# Fitting an antibody to a helix and loop surface of HypA

How does a binder cover an oily patch while satisfying the charges around it? This site on the bacterial hydrogenase maturation factor HypA poses that problem. Its helices present aromatic and aliphatic side chains close to glutamates, and a neighbouring loop offers an arginine, an aspartate and exposed backbone. Burying nonpolar surface is generally favorable, but polar groups stripped of water need new partners.

Target sequence: MHEASITESLLSLALEKATEAQAKKIISINLVVGELSGVVGDCVQFYFDAISRGTIADGAKLCFETKPTQIRCRKCQSVFTPADHEWSCPQCHETSVEIVTGRECYMESIEVE

Starting antibody Fv: VH: QVQLQESGPGLVKPSETLSLTCTVSGFSVSEYDWHWVRQAPGKGLEWLGVIYQNGSTDYNTPFTSRLTISVDTSKNQFSLKLSSVTAADTAVYYCARGSTGFFDHWGQGTLVTVSS VL: EIVLTQSPDFQSVTPKEKVTITCRASQSIFQLLHWYQQKPDQSPKLLIKHASTLLSGIPSRFSGSGSGTDFTLTINSLEAEDAATYYCQQSLSRTLTFGQGTKLEIK

Backbone model:
């Protein structure tokens, strides 16, 4: 359900922006996705292809830019990139952290004709 | 309120062309995808094809050489032509409105019998 | 071609009981699976889109679940008017396909 909802929202937004620009066709869509967003690019492209048929977005290529995860130690305020399975602060070993980046999921731009 | 109504001959001779029209009310035929689905007596649903908003079509594989779906925007209609029919083409034919791959409105269906 | 296999083909059910119908796809179709109800001598009616989204006006006793290859339509408390044939349909492929149907009858 999440991928269906995300992809439907993406299509709706892309069509809205293309209509505002009076475009006749959408060629590509540039997306920014965080590592923690849960978005799998190949799955989104397949789902997008299925729901965009017959619209001006039909055949558009989805281009994904992945944002790395950055977290902040709540104790010392250091911002670091966690290791695969290590989220504790490398300076003070505190486990209380907050996510600064890595949850993004948005359309950055579209290429139209 | 959207309404779809199939019309056309109920009897078609073998080897001739089956021709049906779907009249659309409540929406412009230009704003949606339009499908034909059929159901042989006592059998399940079989998707035949679609005409998209942009005028392109997709046809189910067994029908690619025999099927034509078209739109007449001036009459707010879309149509089906199926050439070289046989008894196997006897079915109830439905027109349907498509929305991103599912059929949210259906016509009442019209039985077409292929017989000498 | 993506084949959808429904189970069971036929079921006779007592009113008020829970009914489960399954649909299995021959490959992953993500959540692009839709459910229809067809009563005798009537057109099909869309019940559920995208595996689990109930259409407006459909009784809340109907629900859908699943993703990937295995999908379920559930009727939590069967009513007499639910006697019908139920079809699943996928929209991942440009060639749309239906399951073979599941006929429900009232005991």

Numbering runs sequentially along each chain. All structures and effects on binding described here come from computation, and only experiments could confirm them.

At the start, light F30, Q31 and L32 gather around target Y47, and heavy T100 rests on target I51. Heavy Y52 and N54 and light residues 91 to 94 meet the target loop around R53 and G54. Each mutant is compared with the parent sequence, meaning the best design up to that point.

## 1. Light F to I at position 30 and Q to E at position 31

Light F30 lies against target C43, F46 and Y47, and light Q31 also touches Y47. The pair is predicted to be advantageous and enters the parent sequence.

Light I30 keeps target F46 and Y47 but gives up C43, while light E31 meets target M1 and hydrogen bonds to its backbone. That bond may help, although neither mutation is tested alone.

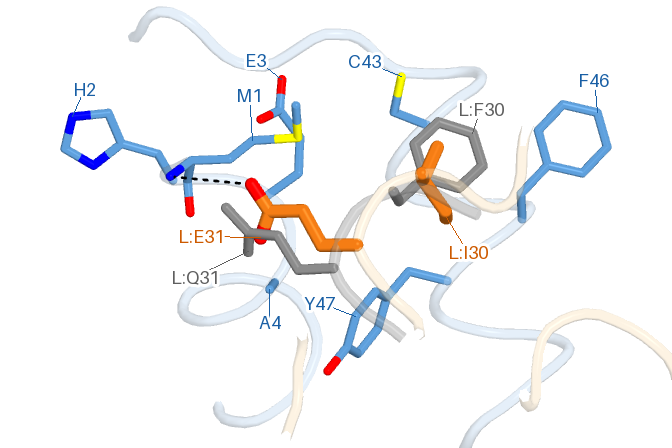
Light F to I at position 30 and Q to E at position 31 near target M1, C43, F46 and Y47, with old side chains gray, new ones orange and target residues blue. These views use one predicted model apiece and draw its polar contacts as dashes; a bond that most other predictions lack is treated as absent in the text.

## 2. Heavy Y to N at position 52 and light S to I at position 91

Heavy Y52 covers target R53 and G54, and the backbone of light S91 hydrogen bonds to that arginine. The result is a large predicted loss, so the parent sequence stands.

No reliable binding arrangement emerges. Asparagine may cover too little of the loop, or isoleucine may crowd it.

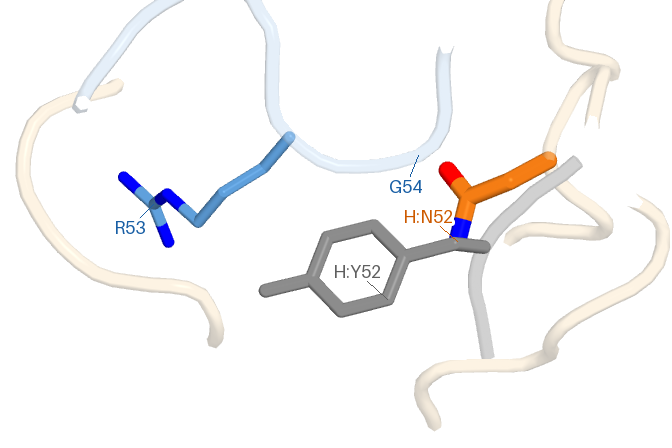
Heavy Y to N at position 52, beside target R53 and G54.

## 3. Heavy Y to E at position 52 and light E to F at position 31

Heavy Y52 sits against target R53 and G54, while light E31 engages target M1. Together the mutations are predicted to be strongly damaging, and neither is kept.

The modelled complex is too uncertain to show contacts. Both mutants lacking heavy Y52 fare badly, suggesting that its ring matters, but each carries a second mutation that could be responsible.

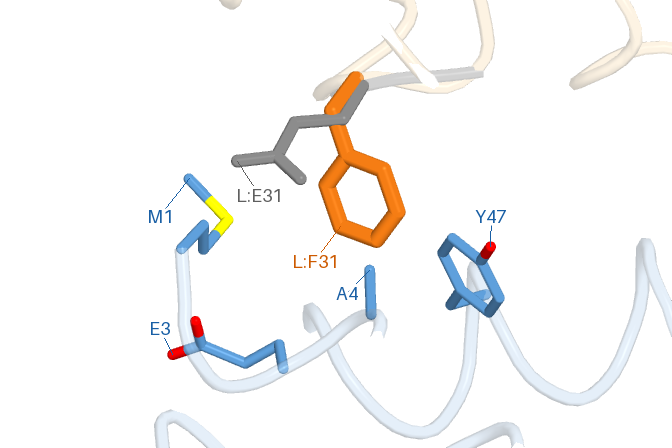
Light E to F at position 31, overlaid on the parent's pose near target M1, E3, A4 and Y47.

## 4. Light L to S at position 32

Light L32 leans on target Y47. This single mutation brings a large predicted loss and is set aside.

The antibody can no longer be placed with confidence. Small, polar serine probably cannot supply the nonpolar surface that leucine offers the tyrosine ring.

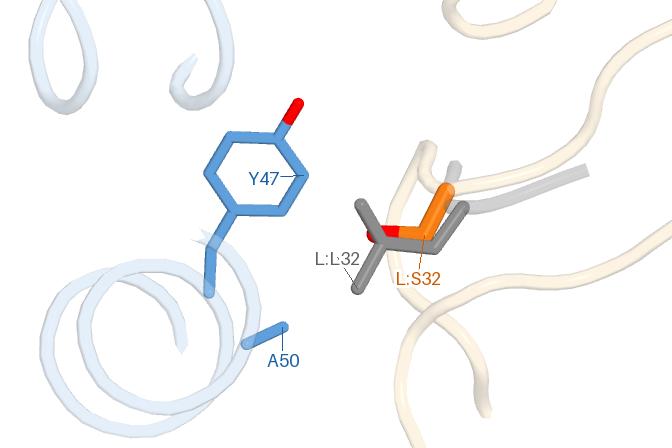
Light L to S at position 32, beside target Y47 and A50.

## 5. Heavy G to A at position 101 and light R to T at position 94

Heavy G101 has no consistent target contact. Light R94 lies along target R53, despite their like charges, and forms a salt bridge with target D58. The combination is predicted to be severely damaging, leaving the parent sequence unchanged.

There is no dependable structure to inspect. Threonine lacks arginine's reach and charge, and alanine may restrict the heavy loop, so either could contribute.

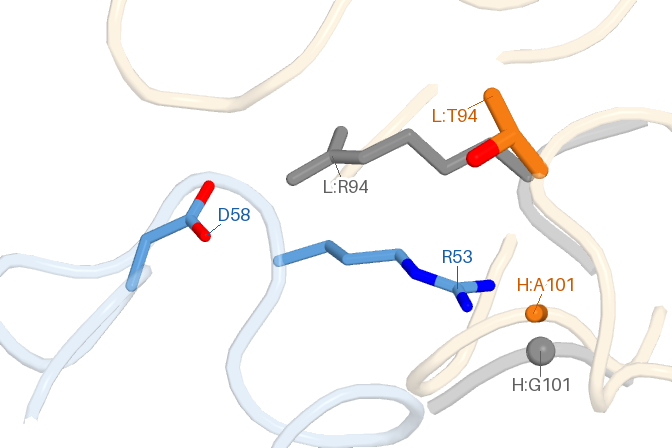
Light R to T at position 94 and heavy G to A at position 101, overlaid on the parent's pose with target R53 and D58.

## 6. Light R to Q at position 94

Here light R94, the partner of target R53 and D58, changes alone. A predicted loss follows, and arginine stays.

Glutamine still rests on target R53 but cannot form the salt bridge. Light S91 also loses its bond to R53, and light E31 stops packing against target M1. New contacts, including hydrogen bonds from heavy T100 to target E8 and light E31 to target H2, apparently do not compensate.

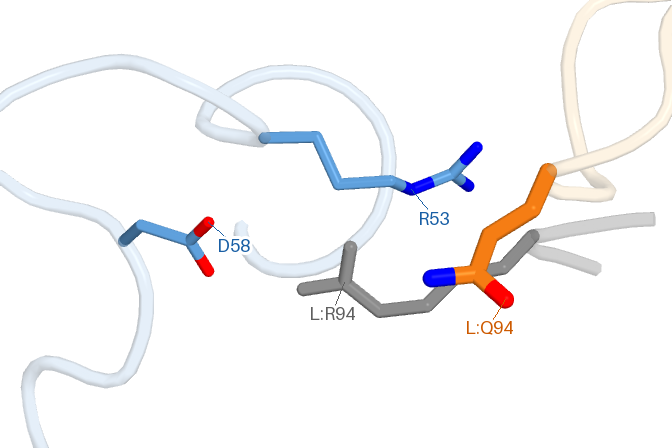
Light R to Q at position 94, beside target R53 and D58.

## 7. Light S to Q at position 93 and R to W at position 94

Light S93 bonds to target R53 through its backbone, and light R94 spans target R53 and D58. The predicted loss is large, and both mutations are dropped.

The binding geometry is unresolved. Added bulk might distort the light loop, and tryptophan cannot replace the positive charge.

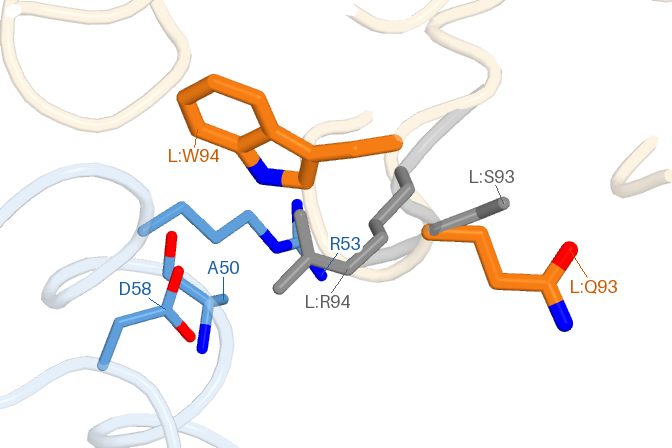
Light S to Q at position 93 and R to W at position 94, overlaid on the parent's pose near target A50, R53 and D58.

## 8. Heavy T to Y at position 100 and F to Y at position 102

Heavy T100 touches target I51, whereas heavy F102 makes no lasting contact. This mutant gives a predicted gain and becomes the parent sequence.

Heavy Y100 reaches across target E8, L11 and I51, and heavy Y102 hydrogen bonds to E8. Light K49 gains a salt bridge to the same glutamate, and light H50 settles against target A4 and E8. Broader coverage of this helix plausibly outweighs the lost bridge from light R94 to target D58, though the two tyrosines' contributions cannot be separated.

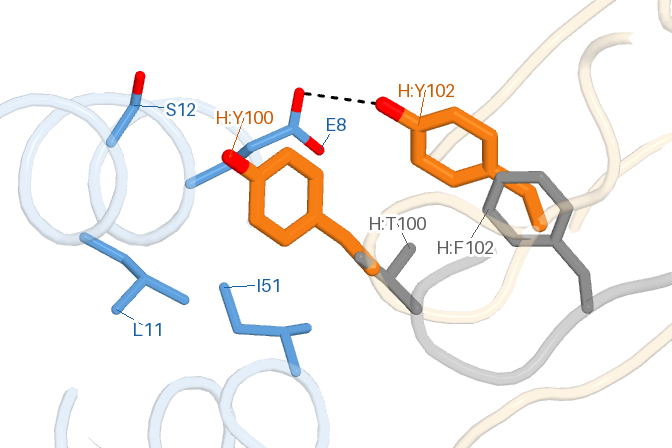
Heavy T to Y at position 100 and F to Y at position 102, with target E8, L11, S12 and I51.

## 9. Heavy N to Y at position 54 and light H to L at position 50

Heavy N54 shares a backbone hydrogen bond with target G54. Light H50 touches target A4 and hydrogen bonds to target E8. Replacing both is predicted to be damaging, so the parent sequence holds.

Heavy Y54 spreads over target G54, T55 and I56 without the backbone bond. Light L50 only grazes target E8, and light K49 loses its salt bridge, although light R94 regains its own. The extra packing may not repay the lost polar contacts.

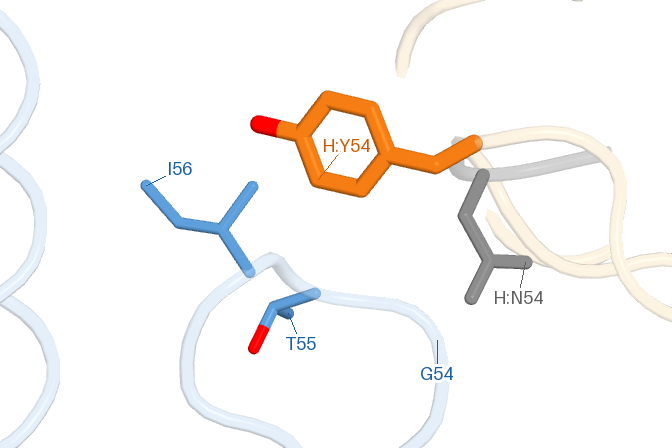
Heavy N to Y at position 54, beside target G54, T55 and I56.

## 10. Light L to Y at position 32 and K to E at position 49

Light L32 contacts target Y47, and light K49, a framework residue, pairs with target E8. A large predicted loss rules out this mutant.

No trustworthy pose is available. Tyrosine may be too bulky, and the new glutamate could repel target E8.

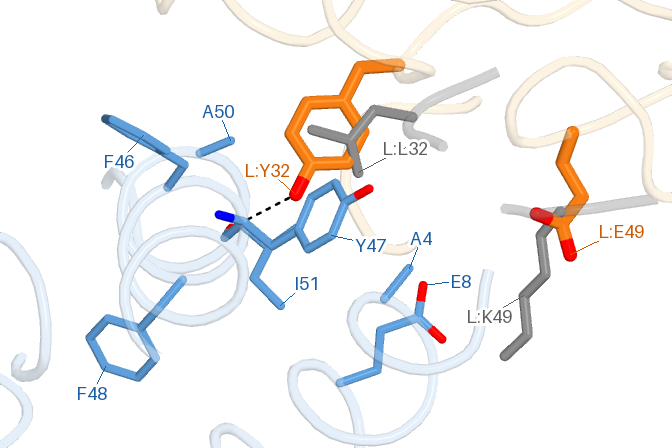
Light L to Y at position 32 and K to E at position 49, with target residues including E8, Y47 and A50.

## 11. Light E to W at position 31

In the current parent, light E31 touches and hydrogen bonds to target Y47, but sits near the like charge of target E3. Tryptophan is predicted to be advantageous and is carried forward.

Its ring covers target M1, E3, A4 and Y47. Light H50 gains a hydrogen bond to target Y47 and the light R94 salt bridge returns, while heavy Y100 leaves target L11 and heavy Y102 leaves target E8. Wider packing and relief of repulsion probably explain the gain.

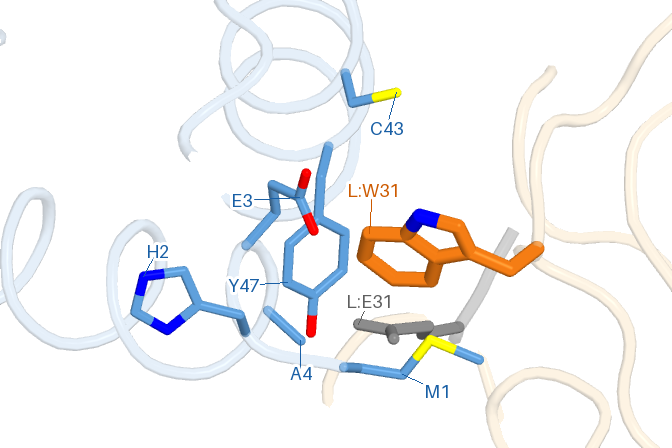
Light E to W at position 31, with target residues including M1, E3, A4 and Y47.

## 12. Light L to I at position 32

Light L32 still rests against target Y47. Its isomer yields a predicted gain and joins the parent sequence.

Light I32 touches the same tyrosine, while light H50 gains contact with target A4 and light I30 loses target F46. Branching nearer the backbone may improve the fit, but the contacts do not clearly explain the result.

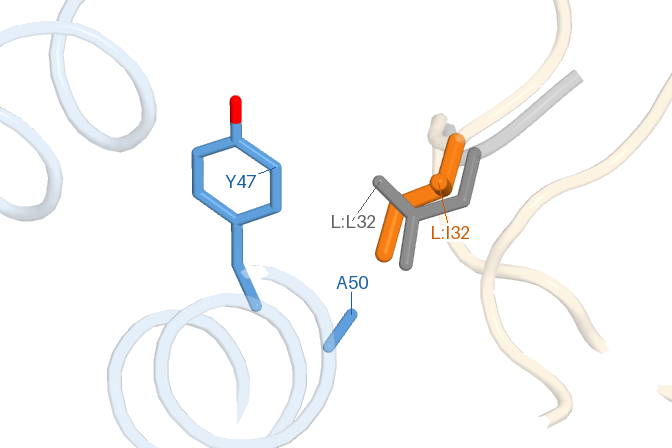
Light L to I at position 32, beside target Y47 and A50.

## 13. Light L to F at position 92

Light L92 meets target F46 with its side chain and target R53 with its backbone. Phenylalanine is predicted to be tolerated, with essentially no change, and the parent sequence keeps leucine.

Both interactions persist, and light I30 again touches target F46. Either nonpolar side chain seems adequate here.

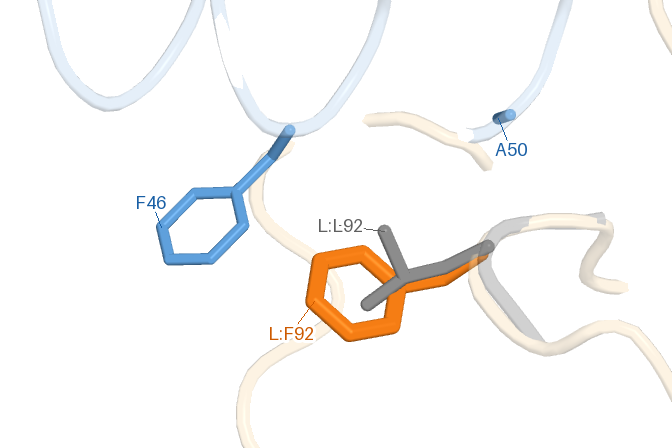
Light L to F at position 92, beside target F46 and A50.

## 14. Light R to T at position 94

Light R94 lies against target R53 and bridges to target D58. Threonine alone is predicted to be strongly damaging and is not adopted.

The antibody shifts, leaving light T94 without a stable contact. Heavy N54 loses a hydrogen bond to target G54, and light W31 leaves target M1. Since glutamine preserves contact with target R53 and costs less in an earlier parent, reach may matter as well as charge.

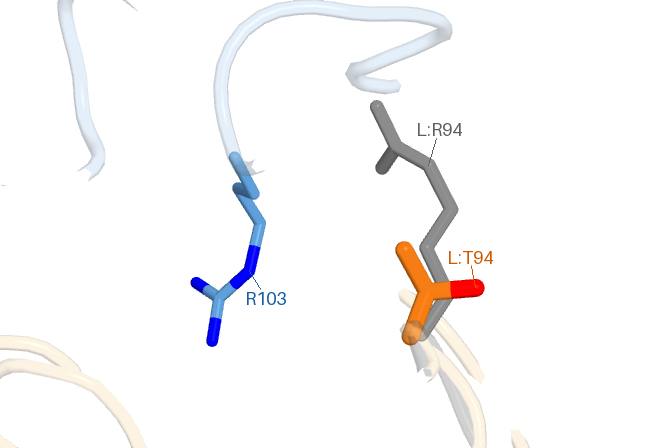
Light R to T at position 94, with the parent antibody overlaid on the new pose and target R103 drawn.

## 15. Light W to P at position 31 and S to R at position 52

Light W31 covers target M1, E3, A4 and Y47 and hydrogen bonds to E3, while light S52 just brushes M1. The pair produces a large predicted loss, and the parent sequence is retained.

Light P31 keeps only target Y47, light R52 rests on target M1, and light I30 loses target C43. Removing the broad ring, perhaps with strain from proline, may outweigh the contacts regained elsewhere, though the arginine could also contribute.

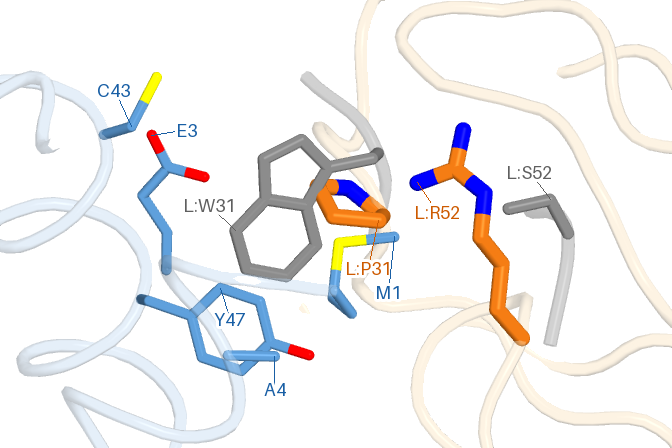
Light W to P at position 31 and S to R at position 52, near target M1, E3, A4, C43 and Y47.

## What this site asks of a binder

The best design is mutant 12, a large predicted gain over the start, with a confidently modelled interface. It carries heavy Y100 and Y102 and light I30, W31 and I32.

Final sequence: VH: QVQLQESGPGLVKPSETLSLTCTVSGFSVSEYDWHWVRQAPGKGLEWLGVIYQNGSTDYNTPFTSRLTISVDTSKNQFSLKLSSVTAADTAVYYCARGSYGYFDHWGQGTLVTVSS VL: EIVLTQSPDFQSVTPKEKVTITCRASQSIIWILHWYQQKPDQSPKLLIKHASTLLSGIPSRFSGSGSGTDFTLTINSLEAEDAATYYCQQSLSRTLTFGQGTKLEIK

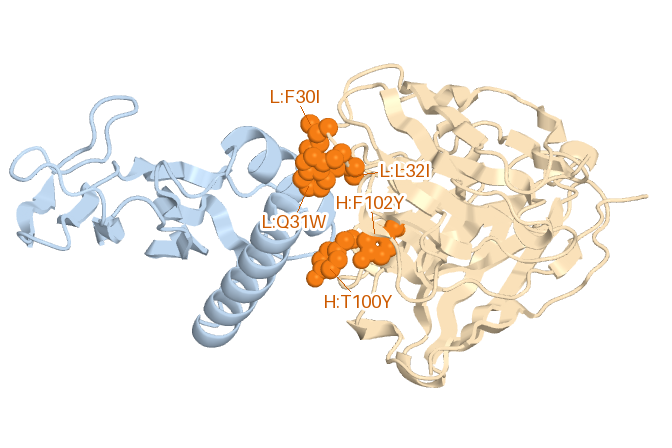
The final complex, with HypA pale blue, the antibody pale orange and side chains that differ from the start as orange spheres.

Around target Y47, the predictions favor a broad ring at light 31 and a medium aliphatic side chain at light 32, with tryptophan and isoleucine each supported by a single mutation. Light 92 accepts leucine or phenylalanine against target F46. Near target E8 and I51, they favor the tyrosine pair at heavy 100 and 102, although only Y100 keeps steady contact in the final model.

At the target loop, the predictions favor long, positive arginine at light 94, alongside backbone hydrogen bonds to target R53 and G54. Keeping aromatic heavy Y52 and polar heavy N54, light K49 and light H50 also looks prudent, though that evidence comes from paired mutations. The changes to avoid are a small polar residue at light 32, a shorter neutral one at light 94 and, less certainly, proline at light 31 or negative charge beside target E3 and E8.